Target, a methylated-DNA--protein-cysteine methyltransferase from Chitinophagaceae (possibly a single domain of it): MKKPNIQQQTPLDIQSGIPSDVPSDIPTGTPSYTHSIITPVGALTIIGDAQAINELTFKEELPVTHGPLPDTFRLCIEELEAYFAGSLQQFTFPIAQPGTAFQQTVWQQLTMIPYATTISYMQLAKRINNPKSIRAVGTTNGKNRIAIVVPCHRVIGSDGSLTGYAGGIWRKKWLLEHEIKQKFGSLELF

Starting design, a minibinder of 66 residues: FQKIPLTERQERGVERTVASFLKALGLDYKVSEIDTKYAKINRILFLYFYHEGEFVGRDAMRLNDN

A model of the two together, with the target as the first chain:
């Protein structure tokens, strides 16, 4: 069973007892796991549970979870390795990051940007029918916690500049060049 | 940007690339409304798309005859 985090209201919490009628934004007791892989752009930290990957960030910190990881992590790791090897262009493992309805709309639009393709921040704002929201769109793009898979690196400035990236502009440049190289074969790019 | 002489086949490839870009992103522009500027690096043509002077995005295509 590979579902997003299941919210269960259960009286099994012996210590305090979760109030029986509280709407469940309360942790379900689902264990959270942390793993790290080495990539050409440095360490990539994976946080999630049995239902979904919640975070994929360029961190170098440990500790990581010892012992077996859920199947979500195995699939995530396999697909990330294939992405860096150049054999995967679309991810299939489940993801879930918290955010407002506006943020979820922006991140969903990011997933529509094809491999090895970019759009401007203004065009992204227009896609959500609010060109006046370009500052909020840019902020939301930068708050994406699921790097690569939600492709915030594929959004660039109106002048073609990379402008910024939570993992650093050098990683954004690397990812964009990697996707071009792999889509078109072993071409040397800068 | 570069001024690159393209063959007719390559020009049709650019038009197809614009059309695919617009379709994939659900953009409500006609291919004829997109002004495309390009730069060649090796056998890759990088395509920069503009609509009424505003940068829209970038894609790329392989140049088979160059």
């Amino acid at each position: 069973m590979k579902k997003p985090n299941i919210q269960q209201q259960t009286p099994l919490d012996i210590q305090s007892g979760i109030p029986s009628d509280v709407p469940s934004d309360i942790p379900t007791g689902t264990p959270s796991y942390t793993h790290s892989i080495i990539t050409p752009v440095g360490a990539l930290t994976i946080i999630g549970d049995a239902q979904a990957i919640n975070e994929l960030t360029f961190k170098e910190e440990l500790p990581v979870t010892h012992g077996p990881l859920p199947d979500t992590f195995r699939l995530c790791i396999e697909e990330l390795e294939a992405y860096f090897a150049g054999s995967l262009q679309q991810f299939t493992f489940p993801i879930a990051q918290p955010g407002t309805a506006f943020q979820q709309t922006v991140w969903q639009q990011l997933t529509m940007i094809p491999y090895a393709t970019t759009i401007s921040y203004m065009q992204l704002a227009k896609r959500i029918n609010n060109p006046k929201s370009i500052r909020a769109v840019g902020t939301t793009n930068g708050k994406n916690r699921i790097a690569i898979v939600v492709p915030c690196h594929r959004v660039i400035g109106s002048d073609g500049s990379l402008t910024g990236y939570a993992g650093g502009i050098w990683r954004k440049k690397w990812l964009l060049e990697h996707e071009i190289k792999q889509k078109f074969g072993s071409l040397e790019l800068f | 940007f570069q001024k690159i002489p393209l063959t007719e086949r390559q020009e049709r490839g650019v038009e197809r690339t614009v059309a695919s870009f617009l379709k994939a992103l659900g953009l409500d522009y006609k291919v004829s409304e997109i002004d495309t500027k390009y730069a060649k690096i090796n056998r890759i043509l990088f395509l920069y798309f503009y609509h009424e002077g505003e940068f829209v995005g970038r894609d790329a295509m392989r140049l088979n005859d160059n």

The site centers on a short target strand, T118 to S120. Around it lie a loop carrying I113, P114 and T117, a helix carrying Q123, K126 and R127, a loop with I156 and S158, and a helix with I180 and F184. Every target residue named here is numbered above 100, and lower numbers belong to the binder.

In the starting design, the binder's third strand pairs with the target strand through backbone hydrogen bonds from V56 to S120 and from R58 to T118. F21 and L25, in the binder's first helix, cover the area around I119. I44 and F46, in its second strand, meet F184 and I180, and E54 forms a salt bridge with K126. All structures and outcomes described here come from computational prediction, not measurement.

Each design is made from, and compared with, the baseline, meaning the best design so far.

## Design 1: T36I and N42D

T36I in the binder's first strand, together with N42D in a loop, ranks higher than the starting design. Neither position has a steady contact with the target before or after the change, although elsewhere E54 gains packing against target M122.

Isoleucine generally suits a strand, and aspartate adds a negative charge without changing the side chain's size much. The contacts offer no clear explanation, however, and neither substitution can be credited alone. Both enter the baseline.

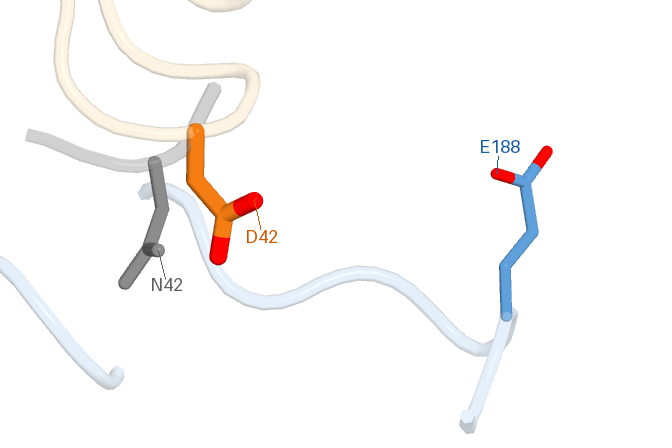
Binder substitution N42D near target E188, with the old side chain in gray, the new one in orange and the target in blue. The close-ups each come from a single predicted structure, whose polar contacts are dashed; only those that persist from model to model count as bonds in the text.

## Design 2: D59L

With D59L in the third strand, the design ranks far lower than the baseline. D59 hydrogen-bonds to target T117, whereas the leucine variant cannot be placed on the target with confidence. Leucine's side chain cannot form that bond, and a polar residue may suit this end of the paired strands better. D59 stays.

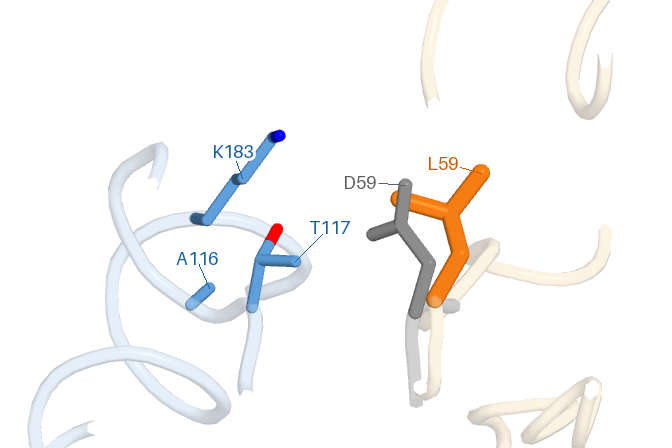
D59L laid onto the baseline pose, with target A116, T117 and K183.

## Design 3: F21K

F21K, in the first helix, is computed to be strongly unfavorable. The phenylalanine ring rests against target T117 and I119, and with lysine no reliable binding arrangement emerges. A flexible, charged side chain probably makes a poor replacement for a flat ring here, since lying against I119 would cost the charge some of its surrounding water. The substitution is dropped.

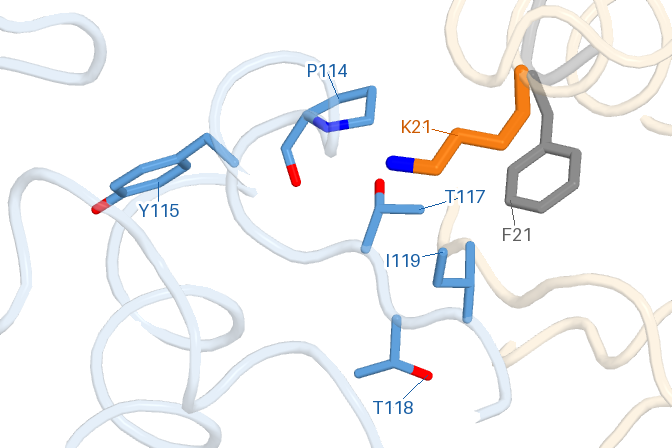
F21K superimposed on the baseline pose, beside target P114, Y115, T117, T118 and I119.

## Design 4: F21Q and L27Y

Combining F21Q in the first helix with L27Y in the following loop gives a design that ranks far worse. In the baseline, F21 lies on target T117 and I119, and L27 lies against R127. The variant's position is too uncertain to assign new contacts.

Glutamine gives up the aromatic surface, as lysine does, which is consistent with a need for a ring at position 21. The bulkier tyrosine at 27 could also be responsible. Neither substitution is kept.

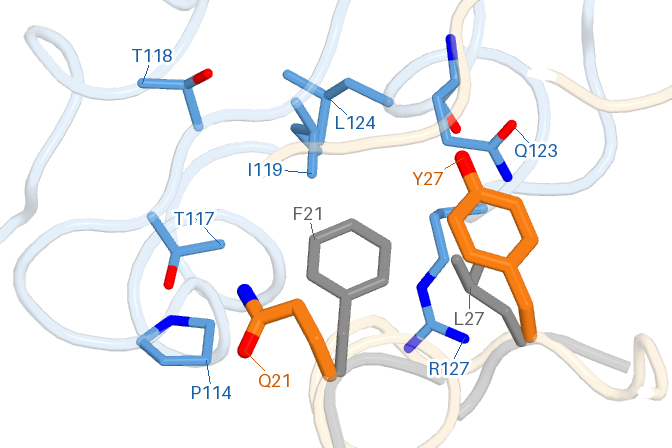
F21Q and L27Y laid onto the baseline pose, with target residues including T117, I119, Q123 and R127.

## Design 5: F21Y

The helix substitution F21Y is expected to enhance affinity. Tyrosine retains the packing on target T117 and adds a hydrogen bond to the backbone of T118, while the packing on I119 is no longer seen. Nearby, binder D59 shifts from hydrogen bonding with T117 to packing against it.

The likely advantage is that tyrosine keeps the ring that lysine and glutamine lack while offering a hydroxyl to the target strand. The shift at D59 also suggests that its hydrogen bond is dispensable, so losing that bond cannot readily account for the D59L result. F21Y is carried forward.

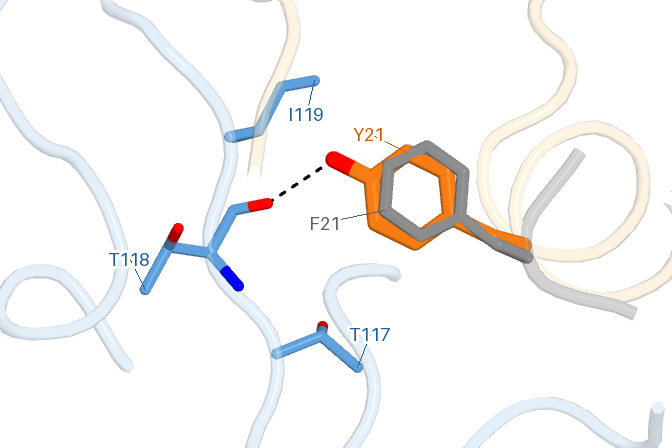
F21Y beside target T117, T118 and I119.

## Design 6: P5D

P5D, in a loop near the binder's N-terminus, ranks better than the baseline. Neither proline nor aspartate makes a steady contact with the target, so the interface does not explain the gain. A freer backbone or the extra negative charge might contribute. The baseline now carries P5D, F21Y, T36I and N42D.

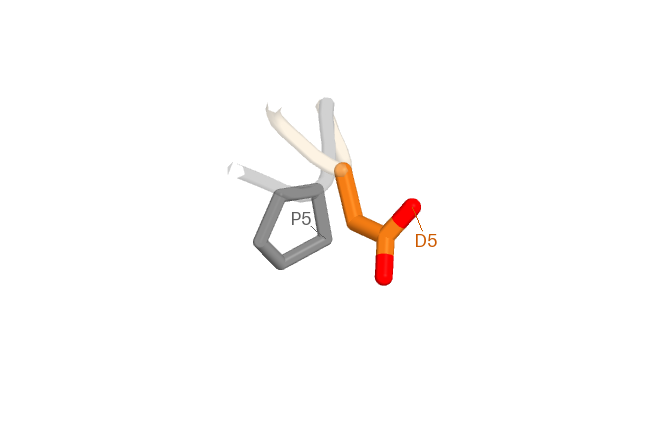
P5D on the binder, with no target residue close enough to be drawn.

## Design 7: V56H

Introducing V56H into the third strand is expected to reduce affinity sharply. Histidine preserves valine's backbone hydrogen bond with target S120 and its packing on Q123, and it adds a hydrogen bond to Q123. However, binder Y29 loses both its hydrogen bond and its packing with Q123, and L25 loses contact with I113.

The larger side chain appears to engage Q123 at the expense of Y29. A new hydrogen bond can be a poor trade when it disturbs neighboring contacts. V56 is retained.

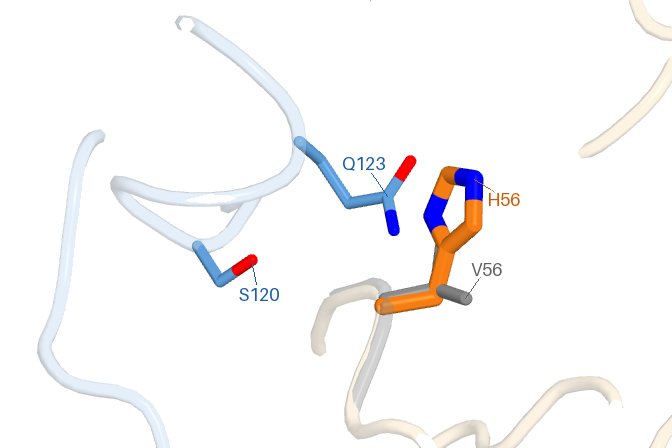
V56H with target S120 and Q123.

## Design 8: V56H and R58N

The pair V56H and R58N, both in the third strand, ranks far lower. In the baseline these positions pair with the backbone of target S120 and T118. R58 also hydrogen-bonds to the backbone of A116 and lies against I180. The variant yields no trustworthy pose.

Asparagine is probably too short to reproduce arginine's reach. Because V56H is already strongly unfavorable alone, the cost of R58N itself remains unknown. Both are discarded.

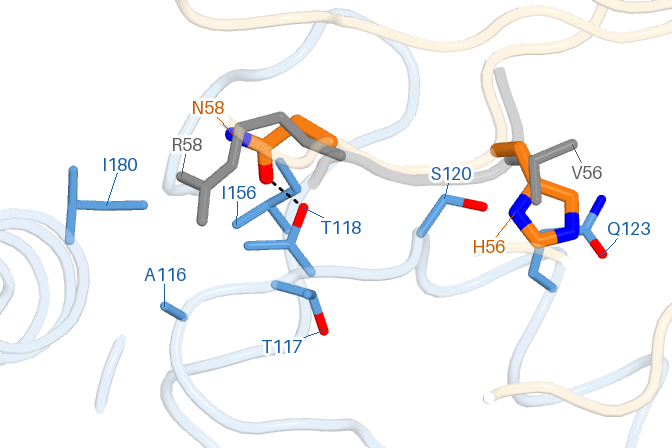
V56H and R58N, with target residues including A116, T118, S120, Q123 and I180.

## Design 9: L25Q and R58M

Together, L25Q in the first helix and R58M in the third strand are computed to be highly unfavorable. L25 normally sits against target I113, P114 and I119, with its backbone hydrogen-bonded to R127, while R58 contacts A116, T118 and I180. No confident complex is predicted after the change.

Glutamine would bring a polar amide into a hydrophobic patch, and methionine lacks arginine's hydrogen-bond donors. Either could explain the result, and the baseline is unchanged.

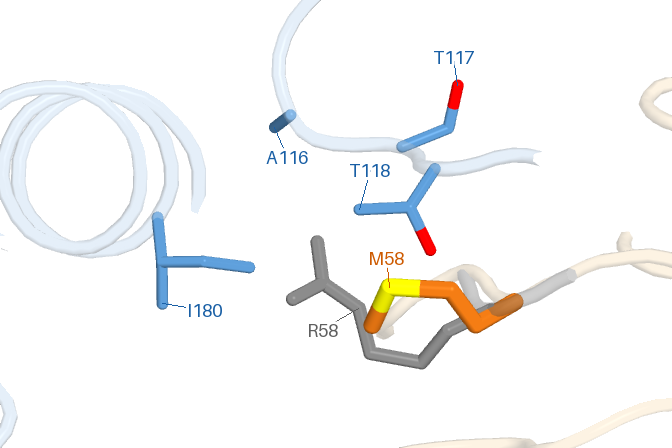
R58M overlaid on the baseline pose, with target A116, T117, T118 and I180.

## Design 10: V56L

V56L, in the third strand, ranks worse than the baseline. Leucine keeps the backbone bond with target S120 and the packing on Q123, and binder F55 gains a contact with G157. As with histidine, though, Y29 loses its hold on Q123 and L25 no longer packs against I113.

Two larger side chains of different chemistry thus disturb the same contacts. This suggests that the position suits a compact residue such as valine, whose β-branched shape also favors a strand. Leucine is not adopted.

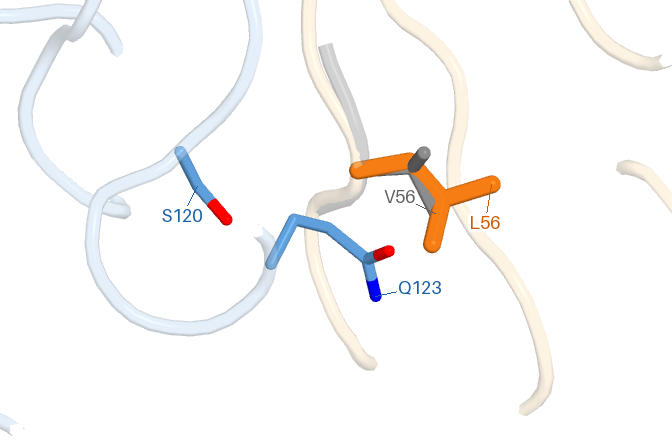
V56L next to target S120 and Q123.

## Design 11: L25Y

A design carrying L25Y in the first helix ranks far worse. Leucine fits against the nonpolar side chains of target I113, P114 and I119, but the tyrosine variant has no dependable placement. The patch probably lacks room for a long, rigid ring with a polar tip. Although tyrosine helps one helical turn away at position 21, it replaces a ring of similar shape there. L25 remains.

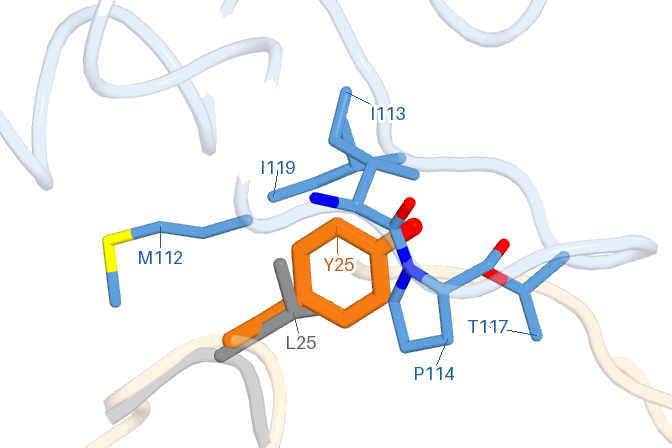
L25Y laid onto the baseline pose, among target M112, I113, P114, T117 and I119.

## Design 12: I44H

In the second strand, I44H is expected to reduce affinity greatly. Isoleucine contacts target I180, F184 and L187, whereas histidine keeps only F184. A salt bridge appears between binder D59 and target K183 but does not make up the difference. The flat, polar imidazole seems a poor match for a hydrophobic surface that a branched aliphatic side chain covers well. The baseline keeps I44.

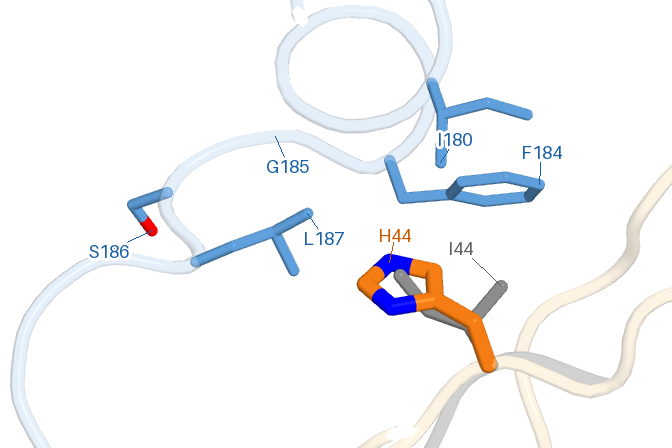
I44H with target I180 and F184 through L187.

## Design 13: E54D and G57R

The third-strand substitutions E54D and G57R together rank far lower. In the baseline, E54 forms the salt bridge with target K126, and G57 only grazes T118, I119 and S120. The prediction does not settle on a reliable pose for the variant.

Aspartate keeps the charge but may be too short to reach K126. Arginine adds a large side chain where glycine lies close to the target strand, so it may obstruct pairing. These effects cannot be separated, and neither substitution is carried forward.

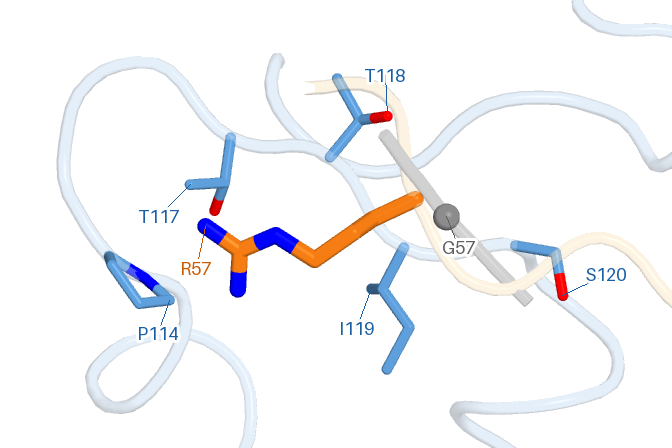
G57R superimposed on the baseline pose, with target P114 and T117 through S120.

## Design 14: I41K

I41K, in the first strand, is computed to be unfavorable. Isoleucine makes only marginal contact with target L187, and lysine has no steady target contact. Elsewhere, Y29 loses its packing on Q123. So little direct contact is lost at position 41 that the effect may be indirect, perhaps through the binder's own sheet. I41 is kept.

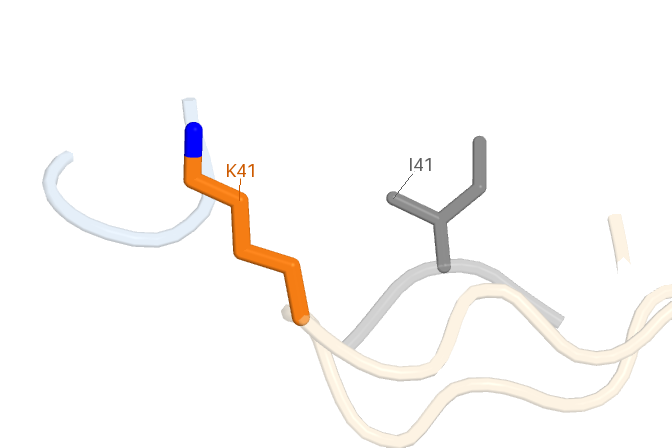
I41K with the baseline binder laid onto the new pose and no target residue near enough to be drawn.

## Design 15: I41E and F55Y

With I41E in the first strand and F55Y in the third, the design ranks much worse. Glutamate loses isoleucine's slight contact with target L187. Tyrosine keeps the backbone hydrogen bond to S120 and the packing on I156 and S158, but loses phenylalanine's packing on S120. Y29 again stops packing against Q123.

The added hydroxyl may shift the ring at 55. Since a charged residue at 41 also ranks lower alone in I41K, the loss cannot be assigned to F55Y. Both substitutions are left out.

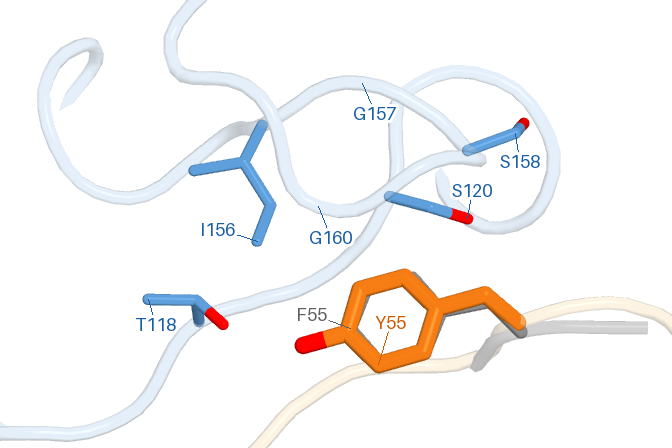
F55Y with target residues including S120, I156, G157 and S158.

## Design 16: D42E and F46A

D42E in a loop, combined with F46A in the second strand, is expected to reduce affinity substantially. D42 only brushes target S186, L187 and E188, while F46 packs against I180 and L187. The variant cannot be confidently positioned.

Cutting phenylalanine back to a methyl group removes much of the hydrophobic surface beside I44. That is the more plausible cause, although the longer acid at 42 is not tested separately. The baseline stands.

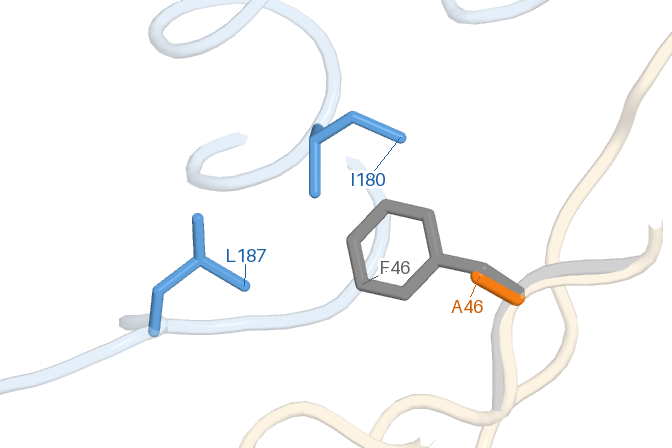
F46A laid onto the baseline pose, with target I180 and L187.

## The best design

Design 6 is the best overall, carrying P5D, F21Y, T36I and N42D. It ranks far higher than the starting design, and its interface is predicted with confidence.

Final sequence: FQKIDLTERQERGVERTVASYLKALGLDYKVSEIDIKYAKIDRILFLYFYHEGEFVGRDAMRLNDN

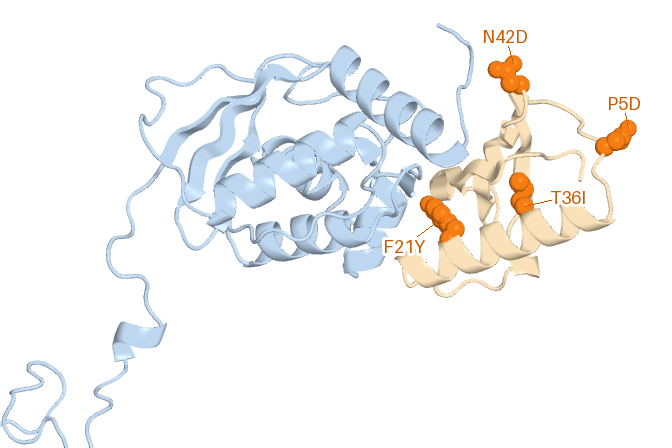
The whole final complex, with the target in pale blue, the binder in pale orange and the side chains that differ from the start as orange spheres.

## What this target wants from a binder

The predictions favor a binder strand that pairs with target T118 and S120 through the backbones of R58 and V56. Compact valine is preferred at 56, apparently because it leaves Y29 free to engage Q123. Aspartate is preferred over leucine at 59. The best design also keeps E54 against K126, F55 against I156 and S158, glycine at 57 and arginine at 58, though these are tested only in paired substitutions.

Beside the strand, the predictions favor an aromatic ring at 21, with tyrosine the best tried and able to reach the T118 backbone. They also favor leucine at 25 against I113, P114 and I119, and hydrophobic cover for I180, F184 and L187 from I44 and probably F46. Outside the main contacts, they favor D5, I41 and the combination of I36 with D42, for reasons that remain unclear.

The changes to avoid, on this computed evidence, are polar or charged replacements on the hydrophobic patches, extra bulk at 25 or 56, and new contacts gained at the expense of established ones.